Researcher: The target is a cupin type-2 domain-containing protein from Alphaproteobacteria: MIGIAEIAPNVSIGRHTHPGPESGYLIEGGFELLIDGEAPRMLKAGDSYKVPPRTVHDAKTGPEGAKVIATYVVEKGQPIASPAK

The starting antibody Fv, numbered sequentially along each chain (H: and L:, with target residues unprefixed), is: VH: DVQLQESGPSLVKPSQTLSLTCSVTGDSITSGGWSWIRKFPGNRLEYMGYVFLNGVVIYNPSLKSRISITRDTSKNQYYLDLNSVTTEDTATYYCANETGEYWGQGTLVTVSA VL: DIVLTQSPATLSVTPGNSVSLSCRASQSVGDYLHWYQQKSHESPRLLIKYVSTRVSGIPSRFSGSGSGTDFTLSINSVETEDFGMYFCQQNILLPGTFGGGTKLEIK

Structure prediction before any mutation:
Amino acid sequence: MIGIAEIAPNVSIGRHTHPGPESGYLIEGGFELLIDGEAPRMLKAGDSYKVPPRTVHDAKTGPEGAKVIATYVVEKGQPIASPAK
Amino acid sequence: DVQLQESGPSLVKPSQTLSLTCSVTGDSITSGGWSWIRKFPGNRLEYMGYVFLNGVVIYNPSLKSRISITRDTSKNQYYLDLNSVTTEDTATYYCANETGEYWGQGTLVTVSA
Amino acid sequence: DIVLTQSPATLSVTPGNSVSLSCRASQSVGDYLHWYQQKSHESPRLLIKYVSTRVSGIPSRFSGSGSGTDFTLSINSVETEDFGMYFCQQNILLPGTFGGGTKLEIK
């Protein structure tokens, strides 16, 4: 699945998982990507990222928010995203 | 158990903003994703946009900057704002969950001078 | 944009007969293709998800098939309750698009 995801300015979207890998390319704005087991990454327009399957992650936007071309590999019958602790 | 109910005006004037509310009962709006769909006269369906459980949104590109989908998790409601409406926005508006298994009853919105 | 073309636009059938409804995508949607039913004055009802998986509570006379760009909804032994509109929907390119629909009506 692919779409253009939009994240409001100055928010944390919260810790969550996807059943498959996520890949993204930032079109506008930026965020701090927080993947469990990895150092935080600050991403900006033009950067790309990948999140392994079922890996807890979060994103925290700055004042510009973010617009991302996001790709999700899903599991049939499962939601695209699930909350995590 | 999940029930969705649309509410809002049935008549909106051109150039104004159409604002609708979807009230969700039987589940928390933070447990899944939610969408807005509309049906035009002539039976054409359009998927307008969708909000993830975490508040991230994906809009139909054809609605380009005219659309906003937001939530109030404390009221268990999510909202549609469609600005700069024309008579071509006359449709029945539905809210639905991410998988399309639960739908509201729909609300007809007429855009007319 | 992914365009879904449904044919025929209208399908007249006598109850008890079987029918097939076609959905063709302008580009491959993989298996991210779903089928909805909408009867007069009702909300859409999801019938089939991911080409061929019936939603819980959907009668076994409904089945889906196809792949890539060409998809079919089959209804074996149509019942009077089956008359209405049928839409295909893709969600490989989010938030997704609907086909133009097929009206199933009594002959």

Modeller: All structures and binding effects here are computed predictions, not measurements.

Researcher: H:F52 rests against the target's Y72 and I80, while H:V57 and L:I92 form backbone hydrogen bonds with E6 and I2, respectively. How is binding affected by H:F52->I/H:V57->T/L:I92->E?

Modeller: Very positively, in the prediction, making this the best design so far. Both backbone bonds persist. H:I52 has no steady contact, but H:L53 reaches H16, and H:N54 and H:G55 bond to the backbone of S12 and A8. CDR-H2 may settle better, though no single substitution can be credited.

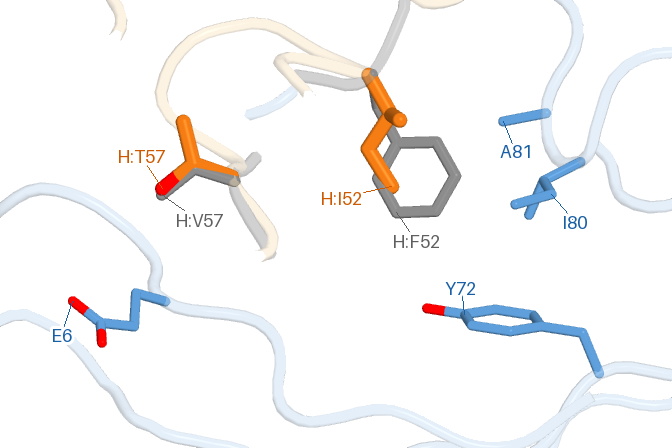
H:V57->T and H:F52->I near E6, Y72 and I80, with old side chains gray, new ones orange and target residues blue. Here and below, any dashes link polar atoms that lie close in one sampled model; only those that persist from model to model count as bonds in the text.

Researcher: H:V56 touches I7 and I13, L:Y50 touches K76, and L:L94 touches M1 and I2. Does the binder attach better after H:V56->Y/L:Y50->F/L:L94->I?

Modeller: No, it is predicted to attach far less well. The variant cannot be placed reliably, so crowding by H:Y56 is only a guess.

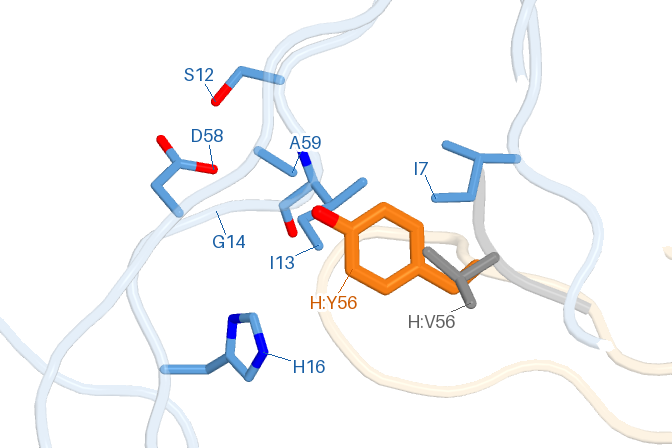
H:V56->Y overlaid on the earlier design's pose, near I7 and I13.

Researcher: H:E98 contacts P79 and bonds to I80's backbone, L:Y32 meets M1 and V74, and L:L93 meets I2. Is H:E98->Y/L:Y32->F/L:L93->I favourable or unfavourable?

Modeller: Unfavourable, as modelled. L:F32 keeps both partners, but H:Y98 only leans on I80 and L:I93 merely grazes I2. The lost hydrogen bond and looser packing may outweigh a new backbone bond between H:N54 and I13.

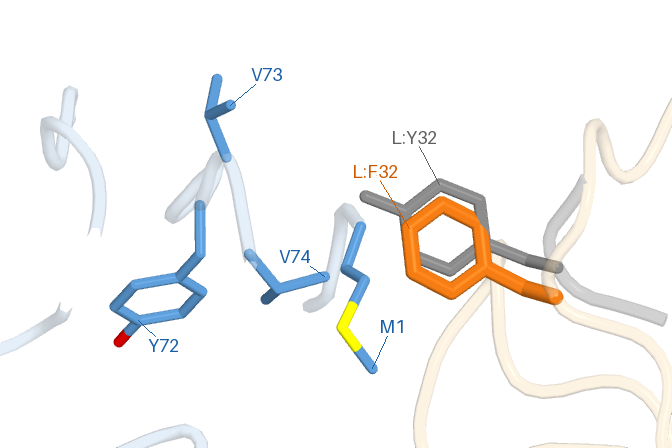
L:Y32->F near M1 and V74.

Researcher: H:S31 skims P79 and P83, H:E98 holds I80, and L:L94 covers M1 and I2. What does H:S31->D/H:E98->D/L:L94->F mean for target engagement?

Modeller: Much weaker engagement is expected. H:D31 only brushes P83, and H:D98 loses steady contact, perhaps being too short to reach. L:F94 keeps its backbone bond to I2 but stops packing against it.

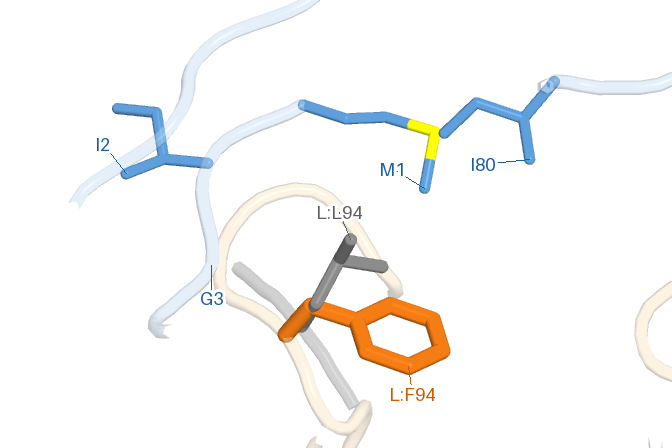
L:L94->F near M1 and I2.

Researcher: H:L53 lies against I13, H16 and A81, L:Y50 against K76, and L:L93 against I2. How does H:L53->D/L:Y50->E/L:L93->T affect binding?

Modeller: Very negatively, by prediction. No dependable pose emerges, but making two leucines polar plausibly sacrifices hydrophobic packing.

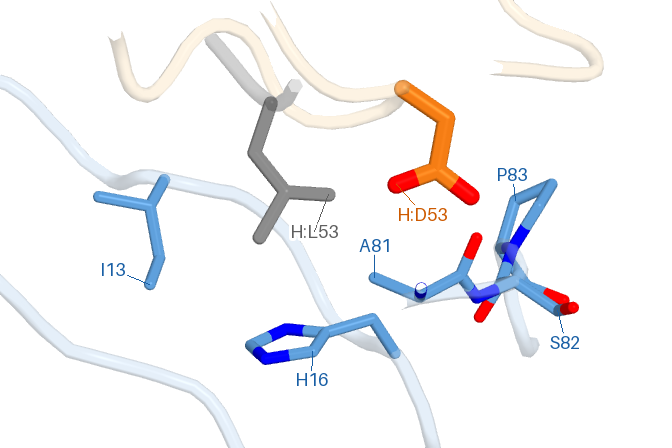
H:L53->D overlaid on the earlier design's pose, near I13, H16 and A81.

Researcher: H:N54, H:E98 and L:L94 bond to the backbone at S12, I80 and I2, respectively. Is attachment better with H:N54->E/H:E98->M/L:L94->W?

Modeller: No, computed attachment is far poorer, and the new contacts are uncertain. Methionine cannot reproduce glutamate's hydrogen bonding, and tryptophan may be too bulky.

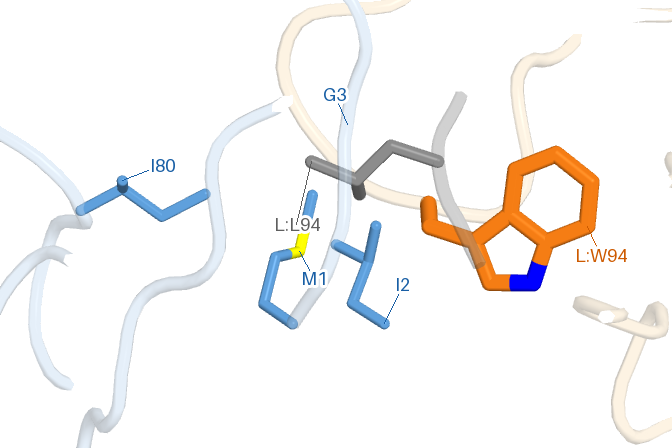
L:L94->W with M1, I2 and G3.

Researcher: H:L53 and H:V56 share I13, and L:Y50 leans on K76. Is H:L53->V/H:V56->F/L:Y50->R favourable for binding?

Modeller: It is predicted to be strongly unfavourable, with no trustworthy placement. A ring replacing H:V56 may again fit poorly, or arginine may repel K76.

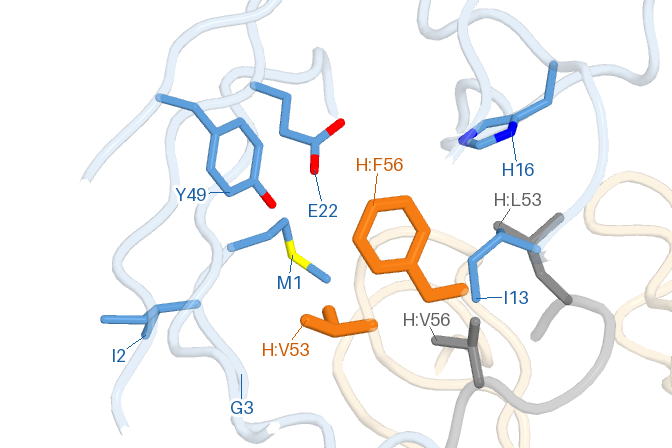
H:V56->F and H:L53->V with M1, I2, I13 and H16.

Researcher: H:S31 grazes P79 and P83, H:T99 has no steady partner, and L:Y32 touches M1 and V74. What happens to engagement with H:S31->N/H:T99->Y/L:Y32->L?

Modeller: Predicted engagement is stronger, and this becomes the best design so far. H:Y99 meets P79 and bonds to I80's backbone, while H:N54 gains a backbone bond with I13. These additions may offset L:L32 keeping only M1 and H:N31 lacking steady contact.

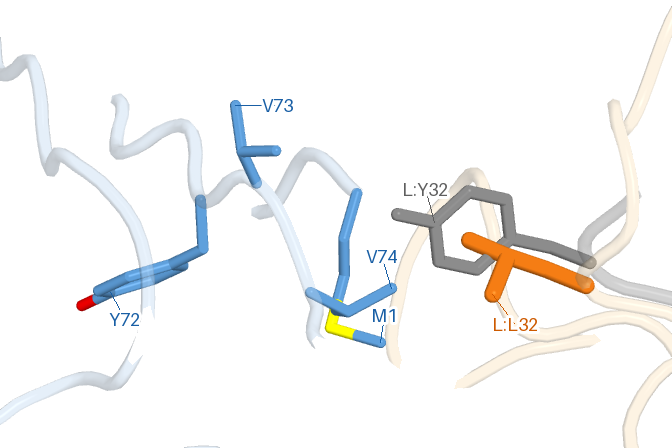
L:Y32->L near M1 and V74.

Researcher: H:L53 touches I13 and H16, while H:G55 and H:T57 pair with the backbone of A8 and E6. How does binding respond to H:L53->E/H:G55->S/H:T57->I?

Modeller: Very negatively, as computed. H:E53 still packs and H:I57 still bonds, but H:S55 loses the A8 bond, and H:N54 its I13 bond. Glycine may permit a loop shape that serine resists.

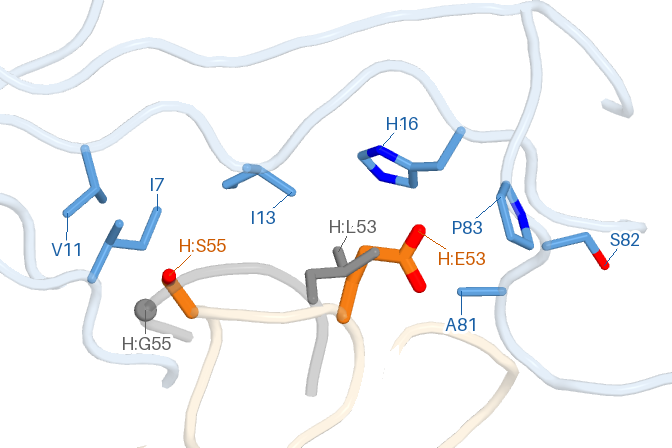
H:L53->E and H:G55->S near V11, I13 and H16.

Researcher: H:I58 touches A5, H:Y99 holds P79 and I80, and L:L32 touches M1. Does H:I58->F/H:Y99->D/L:L32->N make the binder attach better?

Modeller: Yes, modelled attachment improves, so this is now the best design so far. H:F58 spans G3, I4, A5 and Y72, and H:T57 adds a bond to E6's backbone. Broader coverage of the target's strands probably compensates for H:D99 losing steady contact and L:N32 scarcely reaching M1.

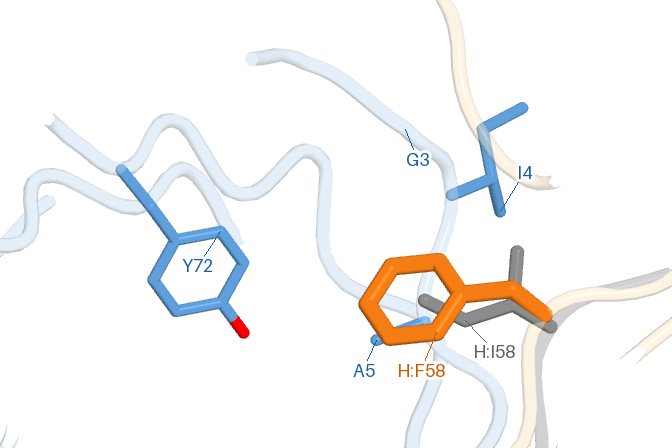
H:I58->F near G3, I4, A5 and Y72.

Researcher: H:N54 bonds to S12 and I13, H:F58 covers that strand patch, and L:L94 touches M1, I2 and Y72. Is H:N54->Y/H:F58->Y/L:L94->I favourable or unfavourable?

Modeller: Highly unfavourable, the prediction says. H:Y58 adds a hydrogen bond to Y72, but L:I94 trades Y72 for G3, and H:Y54 lies on V11 and I13 without either of asparagine's bonds. Those bonds may matter more than the added contacts.

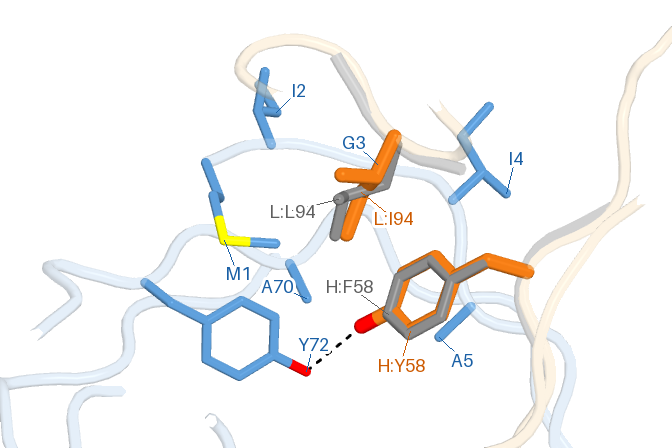
H:F58->Y and L:L94->I near M1, G3, A5 and Y72.

Researcher: H:L53 meets I13, H16 and A81, H:F58 covers the strands, and L:E92 pairs with I2's backbone. What follows for engagement from H:L53->H/H:F58->M/L:E92->L?

Modeller: Far weaker predicted engagement. Without a reliable pose, contacts cannot explain it.

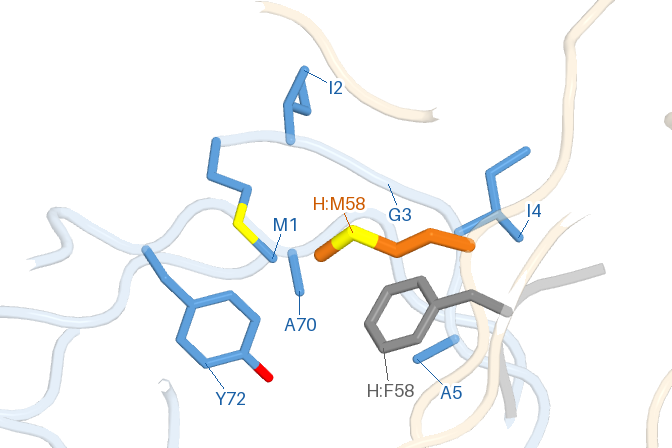
H:F58->M with G3, I4, A5 and Y72.

Researcher: H:N31 now brushes A81 and P83, H:I52 touches I80, and H:T57 bonds twice to E6. How is binding affected by restoring the starting residues, H:N31->S/H:I52->F/H:T57->V?

Modeller: Very negatively, in the model. H:S31 has no steady partner, and H:V57, lacking a hydroxyl, keeps just one bond. H:F52 still touches I80, but H:L53 leaves I13 and H16, and H:N54 loses its S12 bond. This mirrors the first variant, suggesting that H:I52, H:T57 or both help seat the loop.

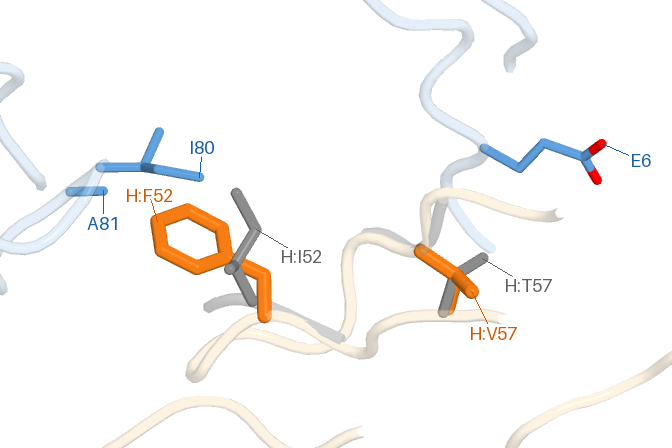
H:T57->V and H:I52->F near E6, I80 and A81.

Researcher: H:N54 bonds to S12 and I13, H:G55 bonds to A8, and H:F58 covers G3 to A5 plus Y72. Does attachment improve after H:N54->H/H:G55->I/H:F58->H?

Modeller: No, it is expected to be much worse. H:H54 only grazes I13, H:I55 exchanges the A8 bond for contact with V11 and I13, and H:H58 bonds to I4 but leaves Y72. Disrupted backbone pairing is a likely cause.

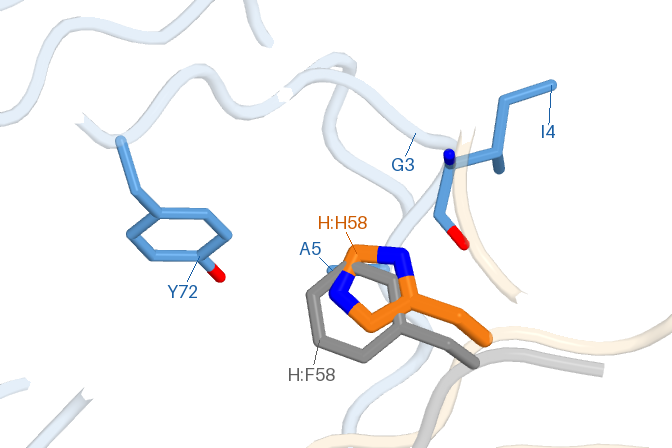
H:F58->H near I4, A5 and Y72.

Researcher: H:G32 pairs with A81's backbone, H:L53 touches I13, H16 and A81, and H:Y59 touches E6. Does H:G32->S/H:L53->M/H:Y59->F favour binding?

Modeller: It is computed to be very unfavourable. H:F59 keeps E6, but H:S32 loses its bond and H:M53 swaps I13 for S82 and P83. That shift may displace the loop, since the bonds to A8, S12 and I13 also vanish.

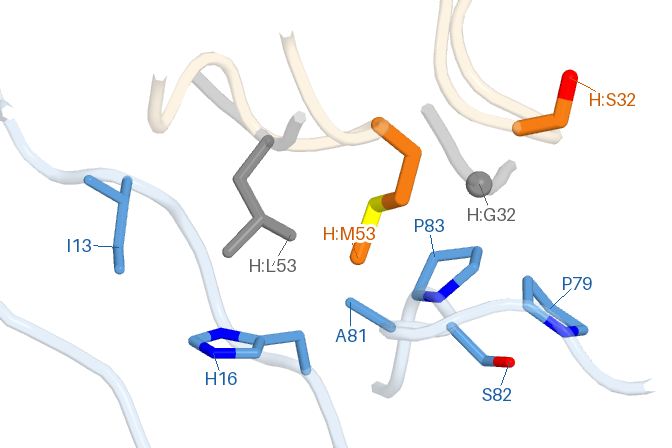
H:L53->M and H:G32->S near I13, H16, A81 and P83.

Researcher: H:N31 skims A81 and P83, H:G32 bonds to A81, and L:N91 grazes M1. What is the consequence of H:N31->R/H:G32->L/L:N91->F for engagement?

Modeller: Little change is predicted, so the best design so far stands. H:R31 remains peripheral, H:L32 trades the A81 bond for contact with P79, and L:F91 meets M1 and I80. Added packing may balance the lost bond.

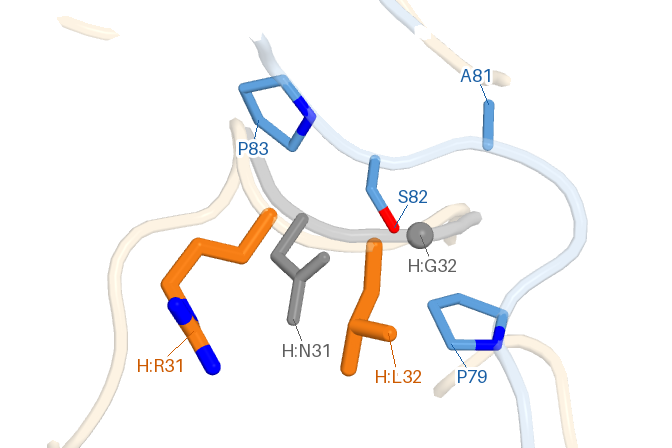
H:N31->R and H:G32->L near P79, A81 and P83.

Researcher: H:G55 bonds to A8, L:Y50 touches K76, and L:L94 touches M1, I2 and Y72. How does H:G55->F/L:Y50->R/L:L94->Y affect binding?

Modeller: Very negatively, by prediction. H:F55 touches A8 and V11 without the backbone bond, and L:R50 puts positive charge beside K76. L:Y94 keeps its I2 bond but packs only against M1. Each could contribute.

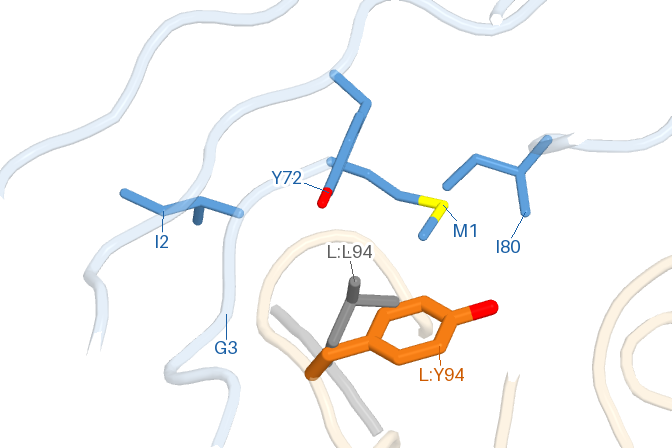
L:L94->Y near M1, I2 and Y72.

Researcher: Which design is best overall?

Modeller: The one carrying H:S31->N/H:F52->I/H:V57->T/H:I58->F/H:T99->D/L:Y32->N/L:I92->E, predicted to bind far better than the start: VH: DVQLQESGPSLVKPSQTLSLTCSVTGDSITNGGWSWIRKFPGNRLEYMGYVILNGVTFYNPSLKSRISITRDTSKNQYYLDLNSVTTEDTATYYCANEDGEYWGQGTLVTVSA VL: DIVLTQSPATLSVTPGNSVSLSCRASQSVGDNLHWYQQKSHESPRLLIKYVSTRVSGIPSRFSGSGSGTDFTLSINSVETEDFGMYFCQQNELLPGTFGGGTKLEIK

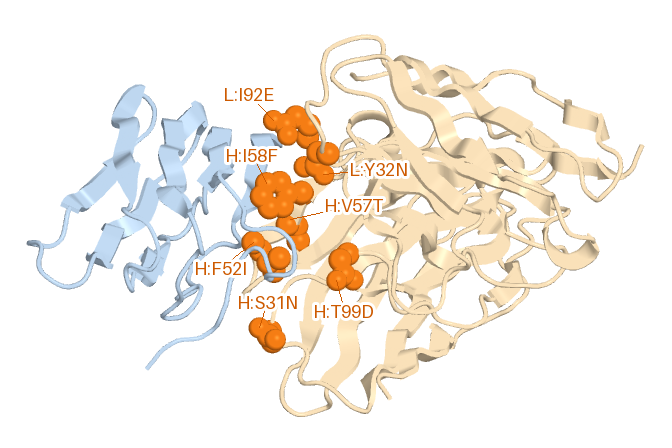
The whole final complex, with the target pale blue, the binder pale orange and side chains that differ from the start as orange spheres.

Researcher: What does this target want from a binder?

Modeller: The predictions favour a CDR-H2 that hydrogen-bonds to the target's backbone at E6, A8, S12 and I13, using hydroxyl-bearing H:T57, flexible H:G55 and small, polar H:N54. Around these, they favour aliphatic H:I52, H:L53 and H:V56, with aromatic H:F58 across G3 to A5 and Y72. Elsewhere, they favour keeping H:E98 long enough to reach I80, leucines at L:93 and L:94 against the target's first residues, and L:D31 salt-bridged to K76 beside L:Y50.

Variants that replace H:L53, H:N54 or H:G55, put rings at H:56 or L:94, or place arginine beside K76 all fare much worse in the predictions. Because the substitutions come in groups, each individual preference remains an inference.